The target is a bacterial YCII-related domain-containing protein: METTHVLYLATPPRPSFYMDATPEEYAVIEQHFAFLDGLRQQGKLVLAGPALDGAFGVAILKITDLDEARTIVATDPAVVTGLFTPSLHPLSLGPVTP

The starting binder is a nanobody, numbered sequentially along its chain: QVQLVESGGGLVQAGGSLRLSCAASGYLIFLRTVGWFRQAPGKEREGVAAMKRFTGSTLYADSVKGRFTISRDKGKNTVYLQMDSLKPEDTATYYCAAAGIFSDSGEYDHWGQGTQVTVSS

Here is the predicted structure of the unmutated complex.
């Protein structure tokens, strides 16, 4: 069984974060969006978005080496600052066909 | 499902006021740069007001400066356009729009259906 993708779950500091983030926290989120957009432009991001209930943000990375994904996610400004707690999970996803 | 729904349009006499609302569902509107646009019959759609995500910095078209005010309410997931000192030339369909999460500029990818504002002389 081989890794085809990596799931990056980014847990915010509290469930209410998206409703009550401070200006300083929003500044970090702006940098986090730029980080994700950089991955998208490199072809390494399949999808991303926050869970609307505040549980976590989701990113599906097109990366097959878990250590590479760990190295990359460690540079996410939201992780560097401690705003989000990262959780990485190797995935084996099938083809997108019926 | 992502939706923007405008309300608050109507008929008003010149010099009057209206407040437009833009309720968002399916995503958090304050994580998005948002704008109000308008289109009169036979004219191209034009930007009226915008509010940058996070900072809340505002930008207005010259034709509405001092008369229109954009604002937002995080708790109601809603953006507003307060329109004062209305003129017949403000008559148009008004649209709310939100930029994509990866865009910090005027690339709006979500649009409401519009609400009609008619200003009589």
């Amino acid at each position: 069984m081989e890794t085809t993708h990596v799931l990056y779950l980014a847990t915010p500091p509290r469930p209410s974060f998206y409703m009550d983030a401070t200006p300083e926290e929003y500044a970090v989120i702006e940098q986090h969006f730029a980080f994700l957009d950089g991955l998208r432009q490199q072809g390494k991001l399949v999808l991303a978005g926050p869970a609307l209930d505040g549980a976590f943000g989701v990113a599906i990375l097109k990366i097959t080496d878990l250590d590479e994904a760990r190295t990359i996610v460690a540079t996410d400004p939201a992780v560097v600052t401690g705003l989000f707690t990262p959780s990485l999970h190797p995935l084996s996803l099938g083809p997108v066909t019926p | 499902q992502v939706q923007l729904v405008e309300s608050g349009g109507g008929l008003v006499q010149a010099g009057g006021s209206l407040r437009l609302s833009c309720a968002a569902s399916g995503y958090l509107i304050f994580l998005r740069t948002v704008g109000w646009f308008r289109q009169a019959p036979g004219k191209e759609r034009e930007g009226v007001a915008a509010m940058k995500r996070f900072t809340g910095s505002t930008l207005y078209a010259d034709s509405v400066k001092g008369r229109f005010t954009i604002s937002r309410d995080k708790g109601k997931n809603t953006v507003y356009l307060q329109m004062d000192s209305l003129k017949p030339e403000d008559t148009a369909t008004y649209y709310c729009a939100a930029a994509g999460i990866f865009s910090d500029s005027g690339e709006y990818d979500h649009w409401g259906q519009g609400t009609q504002v008619t200003v009589s002389s």

Every structure and binding outcome described here comes from computational prediction, not measurement.

## Candidate 1: positions 31 and 101

Here p.Leu31Phe/p.Ile101Met raises predicted binding over the starting design. In CDR1, Leu31 lies against target Tyr18; phenylalanine keeps that contact and also reaches target Phe33. In CDR3, Ile101 only grazes Phe33, whereas the longer, more flexible methionine settles against it. Nearby, binder Phe30 leaves Tyr18, and framework Lys74 trades its hydrogen bond to target Tyr26 for one to the backbone of target Met19.

Fuller nonpolar coverage of Phe33 plausibly explains the gain, though neither mutation is tested alone. This candidate becomes the parent.

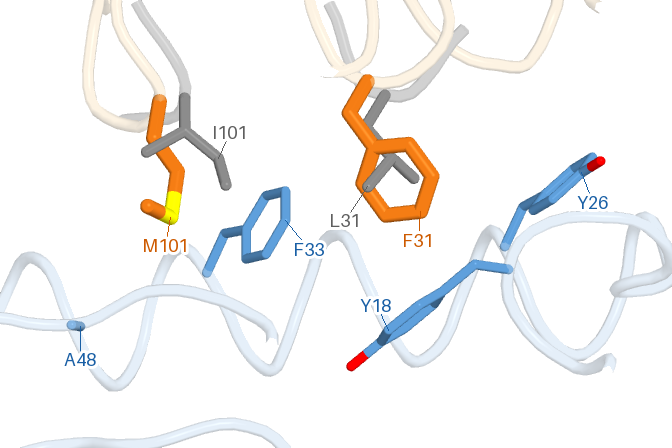
Binder mutations p.Leu31Phe/p.Ile101Met, with old side chains gray, new ones orange, and target Tyr18, Tyr26, Phe33 and Ala48 blue. Throughout, dashed lines are the polar contacts of just the one model drawn; the text counts only contacts that most of the models share.

## Candidate 2: positions 30, 52 and 53

All told, the p.Phe30Ser/p.Lys52Asp/p.Arg53Lys variant is predicted to bind far more weakly than the parent. It cannot be placed reliably on the target. In the parent, CDR2's Arg53 forms a salt bridge with target Glu30 and rests on target Phe33, while binder Phe30 meets target Tyr26. Lysine keeps arginine's charge but lacks its flat guanidinium group, and Asp52 puts an acid where Lys52 skims Glu30. Either could contribute. The parent stays.

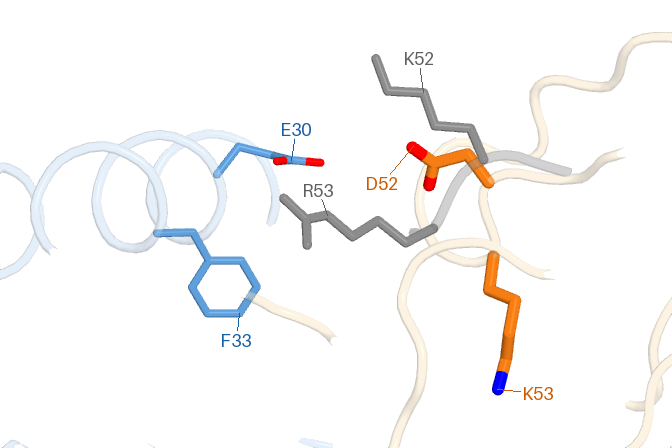
The p.Lys52Asp and p.Arg53Lys mutations overlaid on the parent's pose, by target Glu30 and Phe33.

## Candidate 3: positions 30, 53 and 102

Against the parent, p.Phe30His/p.Arg53Ser/p.Phe102Asn comes out far worse in predicted binding. No dependable complex emerges. The parent's Phe102, in CDR3, sits among target Leu36, Asp37, Arg40 and Leu45, where a small polar asparagine is probably a poor substitute. Ser53 also forfeits the salt bridge, and His30 puts a more polar ring by target Tyr26, so the cause cannot be singled out.

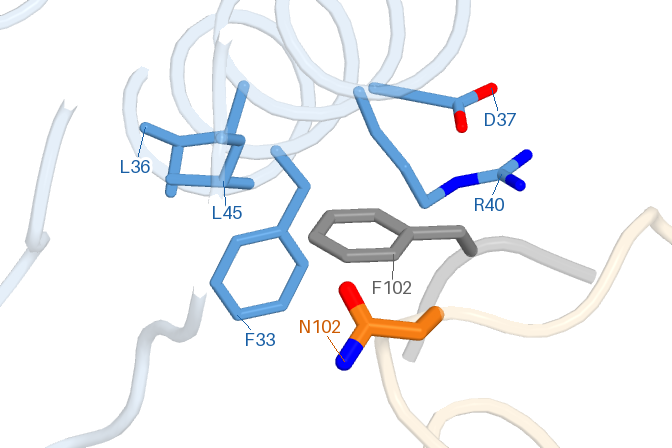
The p.Phe102Asn mutation overlaid on the parent's pose, among target Phe33, Leu36, Asp37, Arg40 and Leu45.

## Candidate 4: positions 53, 54 and 101

Bearing p.Arg53Lys/p.Phe54Leu/p.Met101Leu, the binder is expected to hold the target far less strongly. Its position becomes uncertain. Phe54, in CDR2, covers a helical face made of target Tyr26, Ile29, Glu30 and Phe33. All three replaced residues touch Phe33, so individually conservative changes may add up around that ring.

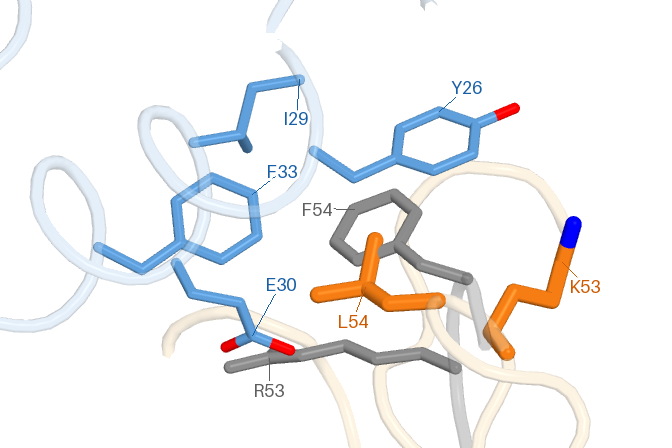
The p.Arg53Lys and p.Phe54Leu mutations overlaid on the parent's pose, against target Tyr26, Ile29, Glu30 and Phe33.

## Candidate 5: position 54

In terms of predicted binding, p.Phe54Leu alone is a large step backward from the parent. Again no trustworthy pose is found. Leucine is hydrophobic but smaller than phenylalanine and, with this parent's surrounding residues, apparently cannot replace the ring on the target helix.

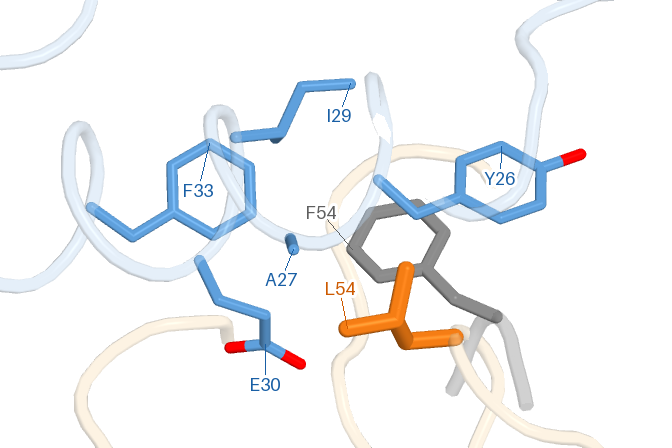
The p.Phe54Leu mutation overlaid on the parent's pose, near target Tyr26, Ile29, Glu30 and Phe33.

## Candidate 6: positions 30 and 104

Here p.Phe30Ser/p.Asp104Asn keeps predicted binding roughly steady. Serine gives up Phe30's contact with target Tyr26, while Asn104 removes a negative charge from beside target Asp37. Neither new residue touches the target consistently, and binder Lys74 shifts its hydrogen bond from Met19 back to Tyr26. The ring at position 30 may be dispensable, or its loss may be offset by relieved repulsion. The parent is kept.

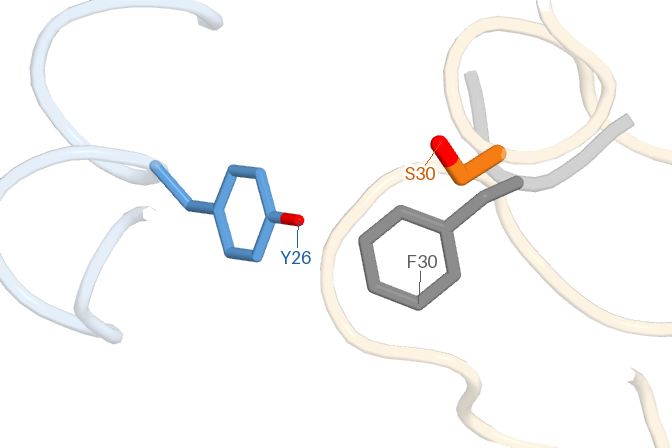
The p.Phe30Ser mutation beside target Tyr26.

## Candidate 7: positions 28 and 54

All told, the p.Leu28Thr/p.Phe54Leu variant is predicted to bind more weakly. Leu28, in CDR1, rests on target loop residue Leu52, which the shorter threonine hardly reaches. Leu54 retains target Ile29, Glu30 and Phe33 but misses Tyr26. Binder Met101 picks up target Ala48, while Lys74 loses its backbone hydrogen bond. Thinner hydrophobic contact at both mutated sites is a likely cause, and neither change is kept.

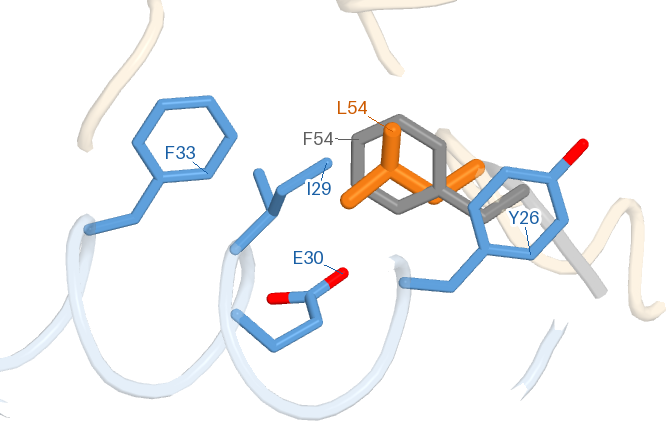
The p.Phe54Leu mutation facing target Tyr26, Ile29, Glu30 and Phe33.

## Candidate 8: positions 28 and 54

Compared with the parent, p.Leu28Ile/p.Phe54Pro fares far worse in predicted binding. The model offers no convincing arrangement. Proline has little reach across the target helix and constrains the CDR2 backbone, making it the likelier culprit, though isoleucine also alters the shape presented to target Leu52.

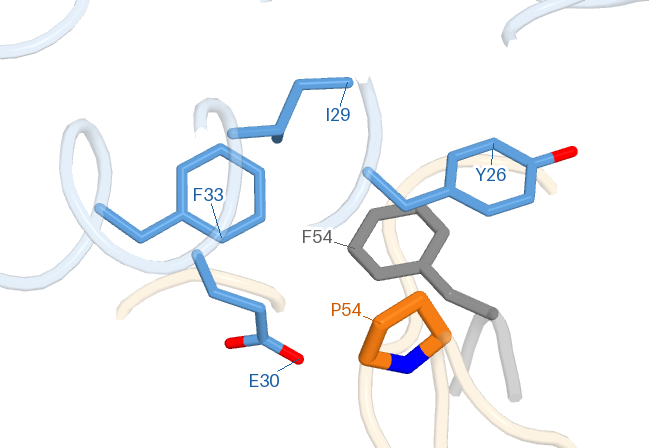
The p.Phe54Pro mutation overlaid on the parent's pose, opposite target Tyr26, Ile29, Glu30 and Phe33.

## Candidate 9: positions 27, 30 and 54

Bearing p.Tyr27Phe/p.Phe30Ser/p.Phe54Leu, the binder is predicted to grip the target far more strongly. Phe27, in CDR1, brushes target Leu52, whereas the tyrosine has no consistent contact. Ser30 gives up target Tyr26 and lightly touches Tyr18. Leu54 now spans Tyr26, Ile29, Glu30 and Phe33, just as phenylalanine does. Binder Leu28 gains target Pro50, and Lys74 hydrogen-bonds to Tyr26.

The same leucine that is costly alone thus belongs to a much improved combination. Perhaps removing the bulky Phe30 lets both loops settle differently, but the contacts do not establish this or separate out Phe27's part. This candidate is the new parent.

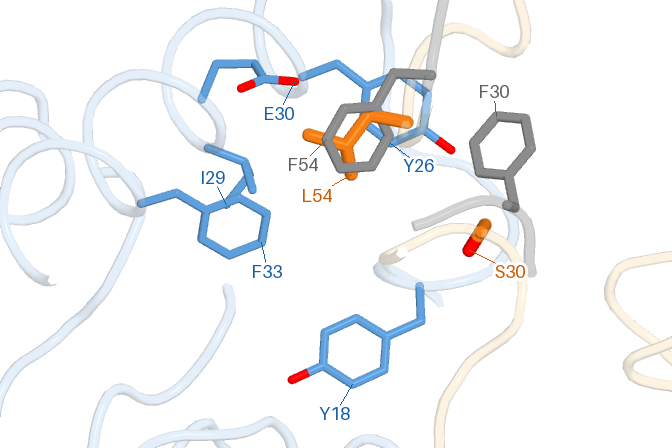
The p.Phe30Ser and p.Phe54Leu mutations with target Tyr18, Tyr26, Ile29, Glu30 and Phe33.

## Candidate 10: positions 26, 31 and 102

In terms of predicted binding, p.Gly26Lys/p.Phe31Arg/p.Phe102Val falls far below the new parent. No reliable complex is obtained. Arginine replaces the ring lying against target Tyr18 and Phe33, valine shrinks the side chain at target Leu36 and Leu45, and lysine adds bulk and charge near target Leu52. Each could disturb a largely nonpolar contact.

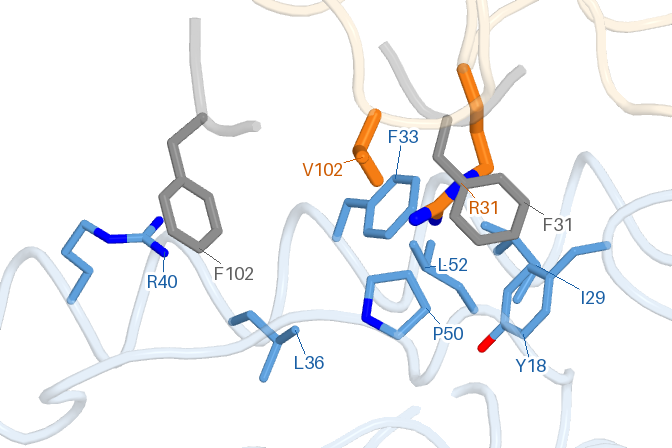
The p.Phe31Arg and p.Phe102Val mutations amid target residues including Tyr18, Phe33, Leu36 and Arg40.

## Candidate 11: position 102

Here p.Phe102Tyr sharply lowers predicted binding. Tyrosine touches the same target residues as phenylalanine, namely Leu36, Asp37, Arg40 and Leu45, so the contacts do not explain the loss. The added hydroxyl may crowd the site or shed water without finding a hydrogen-bond partner. Phe102 stays.

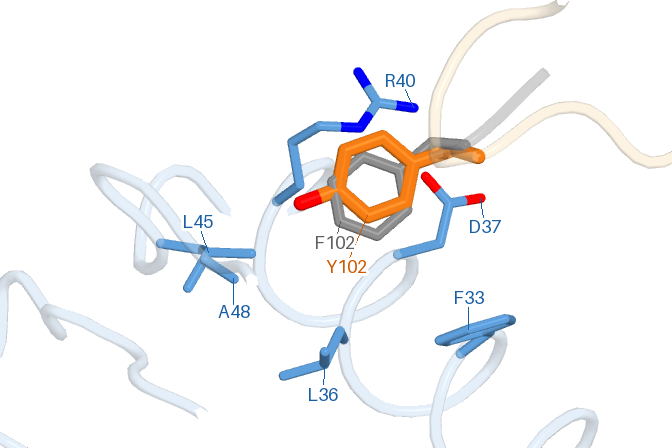
The p.Phe102Tyr mutation among target residues including Leu36, Asp37, Arg40 and Leu45.

## Candidate 12: positions 30 and 54

All told, the p.Ser30Met/p.Leu54Val variant is expected to bind far more weakly. Met30 engages target Tyr18 and Tyr26 more fully than serine, and Val54 keeps leucine's partners, but binder Met101 loses target Phe33. Renewed bulk at 30 or a shorter side chain at 54 may shift the binder, so that a local gain in contact costs fit elsewhere.

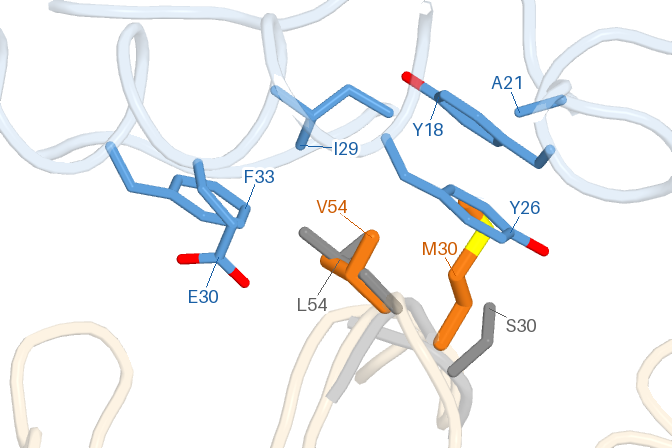
The p.Ser30Met and p.Leu54Val mutations near target Tyr18, Tyr26, Ile29, Glu30 and Phe33.

## Candidate 13: position 102

Set against the parent, p.Phe102Arg is far worse in predicted binding. The binder no longer docks reliably. Although target Asp37 offers an opposite charge, the site also holds Arg40 and two leucines, which appear to favor an uncharged, nonpolar ring.

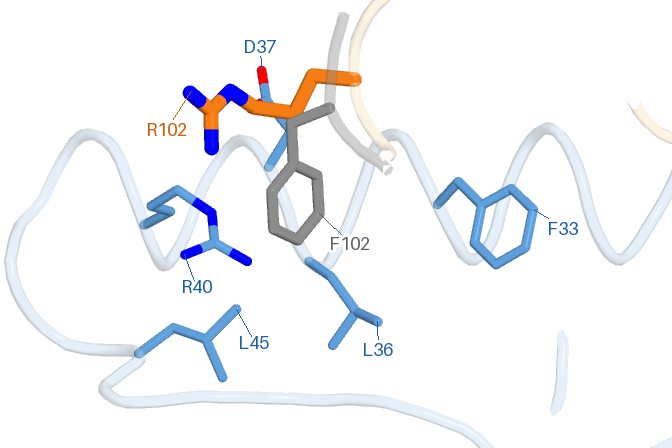
The p.Phe102Arg mutation beside target Phe33, Leu36, Asp37, Arg40 and Leu45.

## Candidate 14: positions 53 and 102

Bearing p.Arg53Val/p.Phe102Met, the binder is modelled as binding far less strongly. Its placement is unresolved. Valine cannot form Arg53's salt bridge with target Glu30, and methionine, though hydrophobic, lacks Phe102's flat, rigid surface. Their separate costs are unknown.

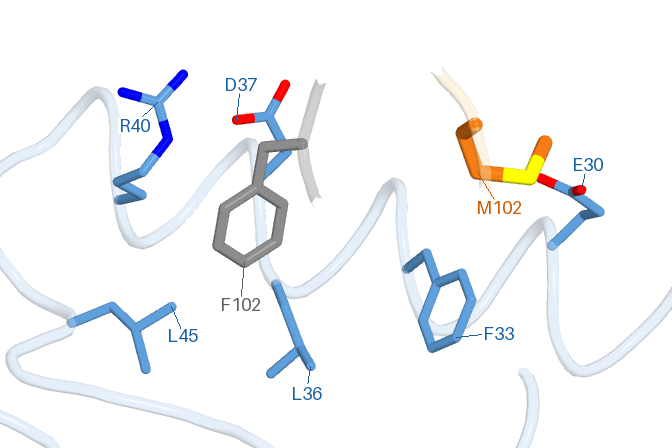
The p.Phe102Met mutation overlaid on the parent's pose, near target residues including Leu36, Asp37, Arg40 and Leu45.

## Candidate 15: position 54

In terms of predicted binding, p.Leu54Val is a major setback from the parent. No credible pose remains. Valine is shorter than leucine and branches next to the backbone, so it probably fits the face from target Tyr26 to Phe33 less well. This mutation could by itself account for the loss in candidate 12.

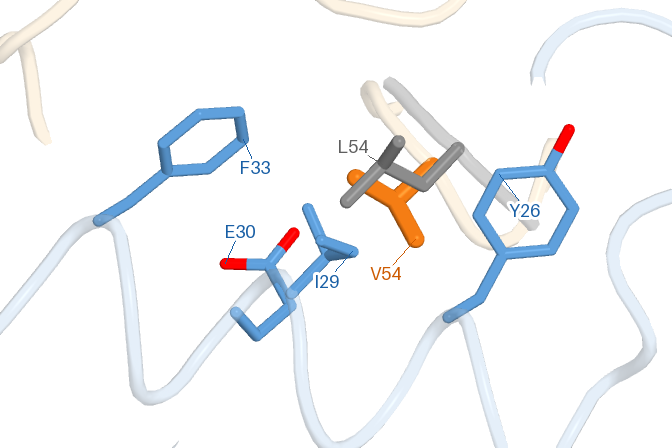
The p.Leu54Val mutation opposite target Tyr26, Ile29, Glu30 and Phe33.

## Candidate 16: position 30

Here p.Ser30Gly raises predicted binding. Serine only skims target Tyr18, whereas glycine hydrogen-bonds to it through the binder's backbone. Binder Lys74 also comes to lie against Tyr18 and bonds to its backbone. Removing the side chain probably allows a closer approach or a more suitable turn in CDR1. This candidate becomes the parent.

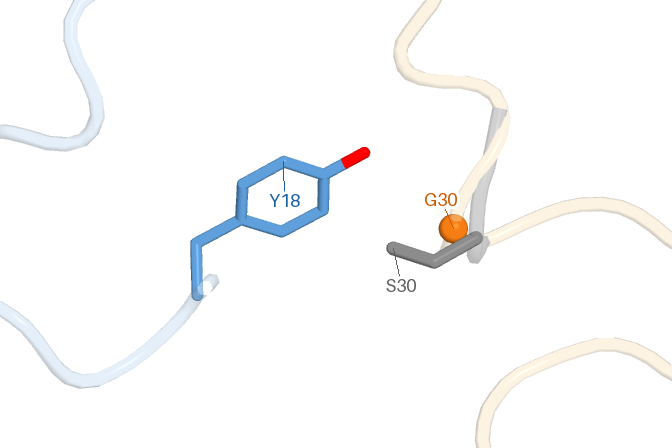
The p.Ser30Gly mutation next to target Tyr18.

## Candidate 17: positions 28, 54 and 101

All told, the p.Leu28Gly/p.Leu54His/p.Met101Ile variant is predicted to bind far more weakly than this parent. It has no well-defined pose. Glycine removes the side chain that now meets target Tyr18, Pro50 and Leu52. Histidine brings polarity to the helical face, and isoleucine shortens the reach toward target Phe33 and Ala48. The damage may be shared among all three.

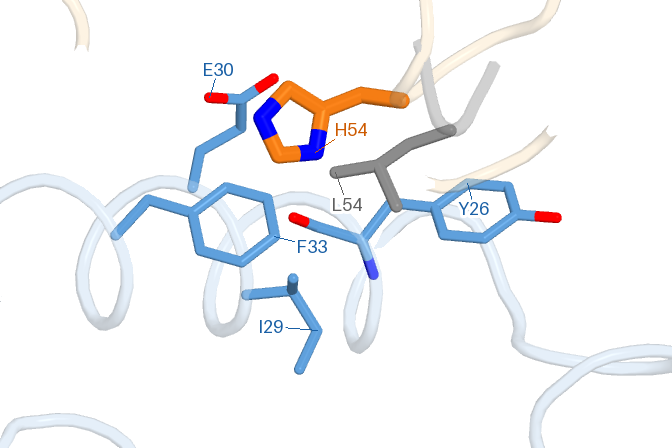
The p.Leu54His mutation overlaid on the parent's pose, by target Tyr26, Ile29, Glu30 and Phe33.

## Candidate 18: position 31

Relative to the parent, p.Phe31Asp is far worse in predicted binding. The complex cannot be modelled with confidence. Phe31 lies against target Tyr18 and Pro50, and aspartate likely fails by both removing that ring contact and placing a charge on a nonpolar surface.

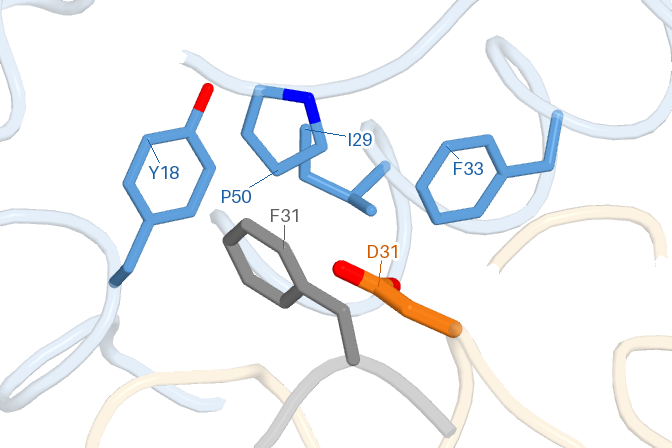
The p.Phe31Asp mutation among target Tyr18, Ile29, Phe33 and Pro50.

## Candidate 19: positions 28, 55 and 102

Bearing p.Leu28Arg/p.Thr55Asp/p.Phe102Gly, the binder is expected to bind far less strongly. No dependable docking results. Arginine brings charge to target Pro50 and Leu52, aspartate replaces a CDR2 threonine that grazes target Tyr26, and glycine vacates the site beside target Leu36 and Leu45. Any of these might contribute, and none is kept.

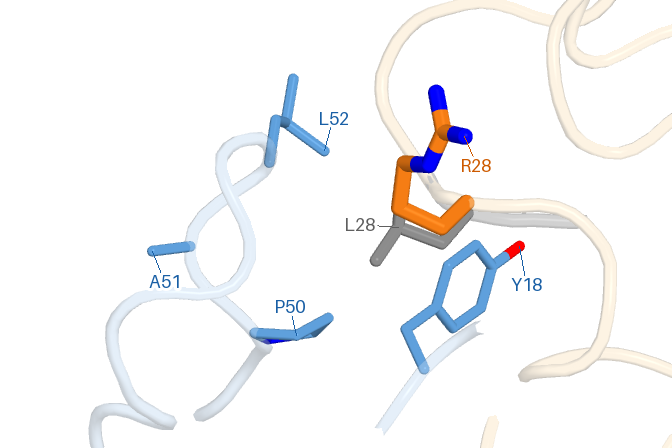
The p.Leu28Arg mutation overlaid on the parent's pose, near target Tyr18, Pro50, Ala51 and Leu52.

## The resulting design

Candidate 16 is the best overall, with a confidently modelled interface and far stronger predicted binding than the start. It carries p.Tyr27Phe/p.Phe30Gly/p.Leu31Phe/p.Phe54Leu/p.Ile101Met.

Its sequence is: QVQLVESGGGLVQAGGSLRLSCAASGFLIGFRTVGWFRQAPGKEREGVAAMKRLTGSTLYADSVKGRFTISRDKGKNTVYLQMDSLKPEDTATYYCAAAGMFSDSGEYDHWGQGTQVTVSS

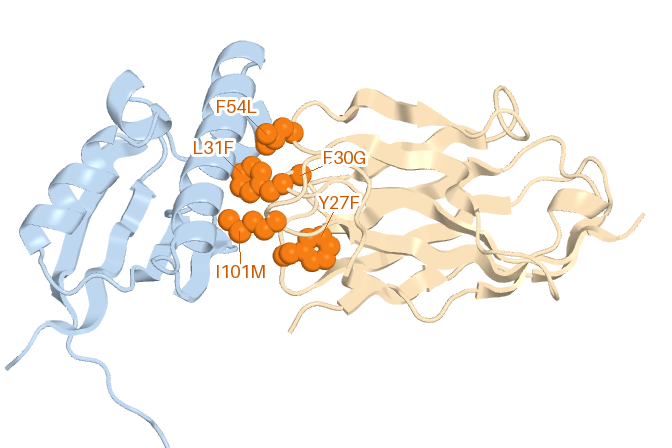
The final complex, with the target pale blue, the binder pale orange, and side chains that differ from the start as orange spheres.

## What the target asks of a binder

The predictions favor well-fitted hydrophobic side chains, supported by a few polar links. In CDR3, they favor phenylalanine at 102 against target Leu36, Asp37, Arg40 and Leu45, where even tyrosine is costly, and methionine at 101 against Phe33 and Ala48.

In CDR2, they favor Arg53, paired with target Glu30 and resting on Phe33, although it is never changed alone. Position 54 needs enough nonpolar reach to cover target Tyr26 through Phe33. Leucine serves alongside Phe27 and a small residue at 30, but is disfavored in the earlier setting with Tyr27 and Phe30.

In CDR1, Leu28 and Phe31 cover target Tyr18 and Pro50, with Leu28 also reaching Leu52. Glycine is favored at 30, where the backbone joins framework Lys74 in hydrogen-bonding to Tyr18.

The predictions argue against charge at 31 or 102, valine at 54, and combinations that shrink or polarize several hydrophobic contacts at once. They also caution against judging a mutation apart from its neighbors.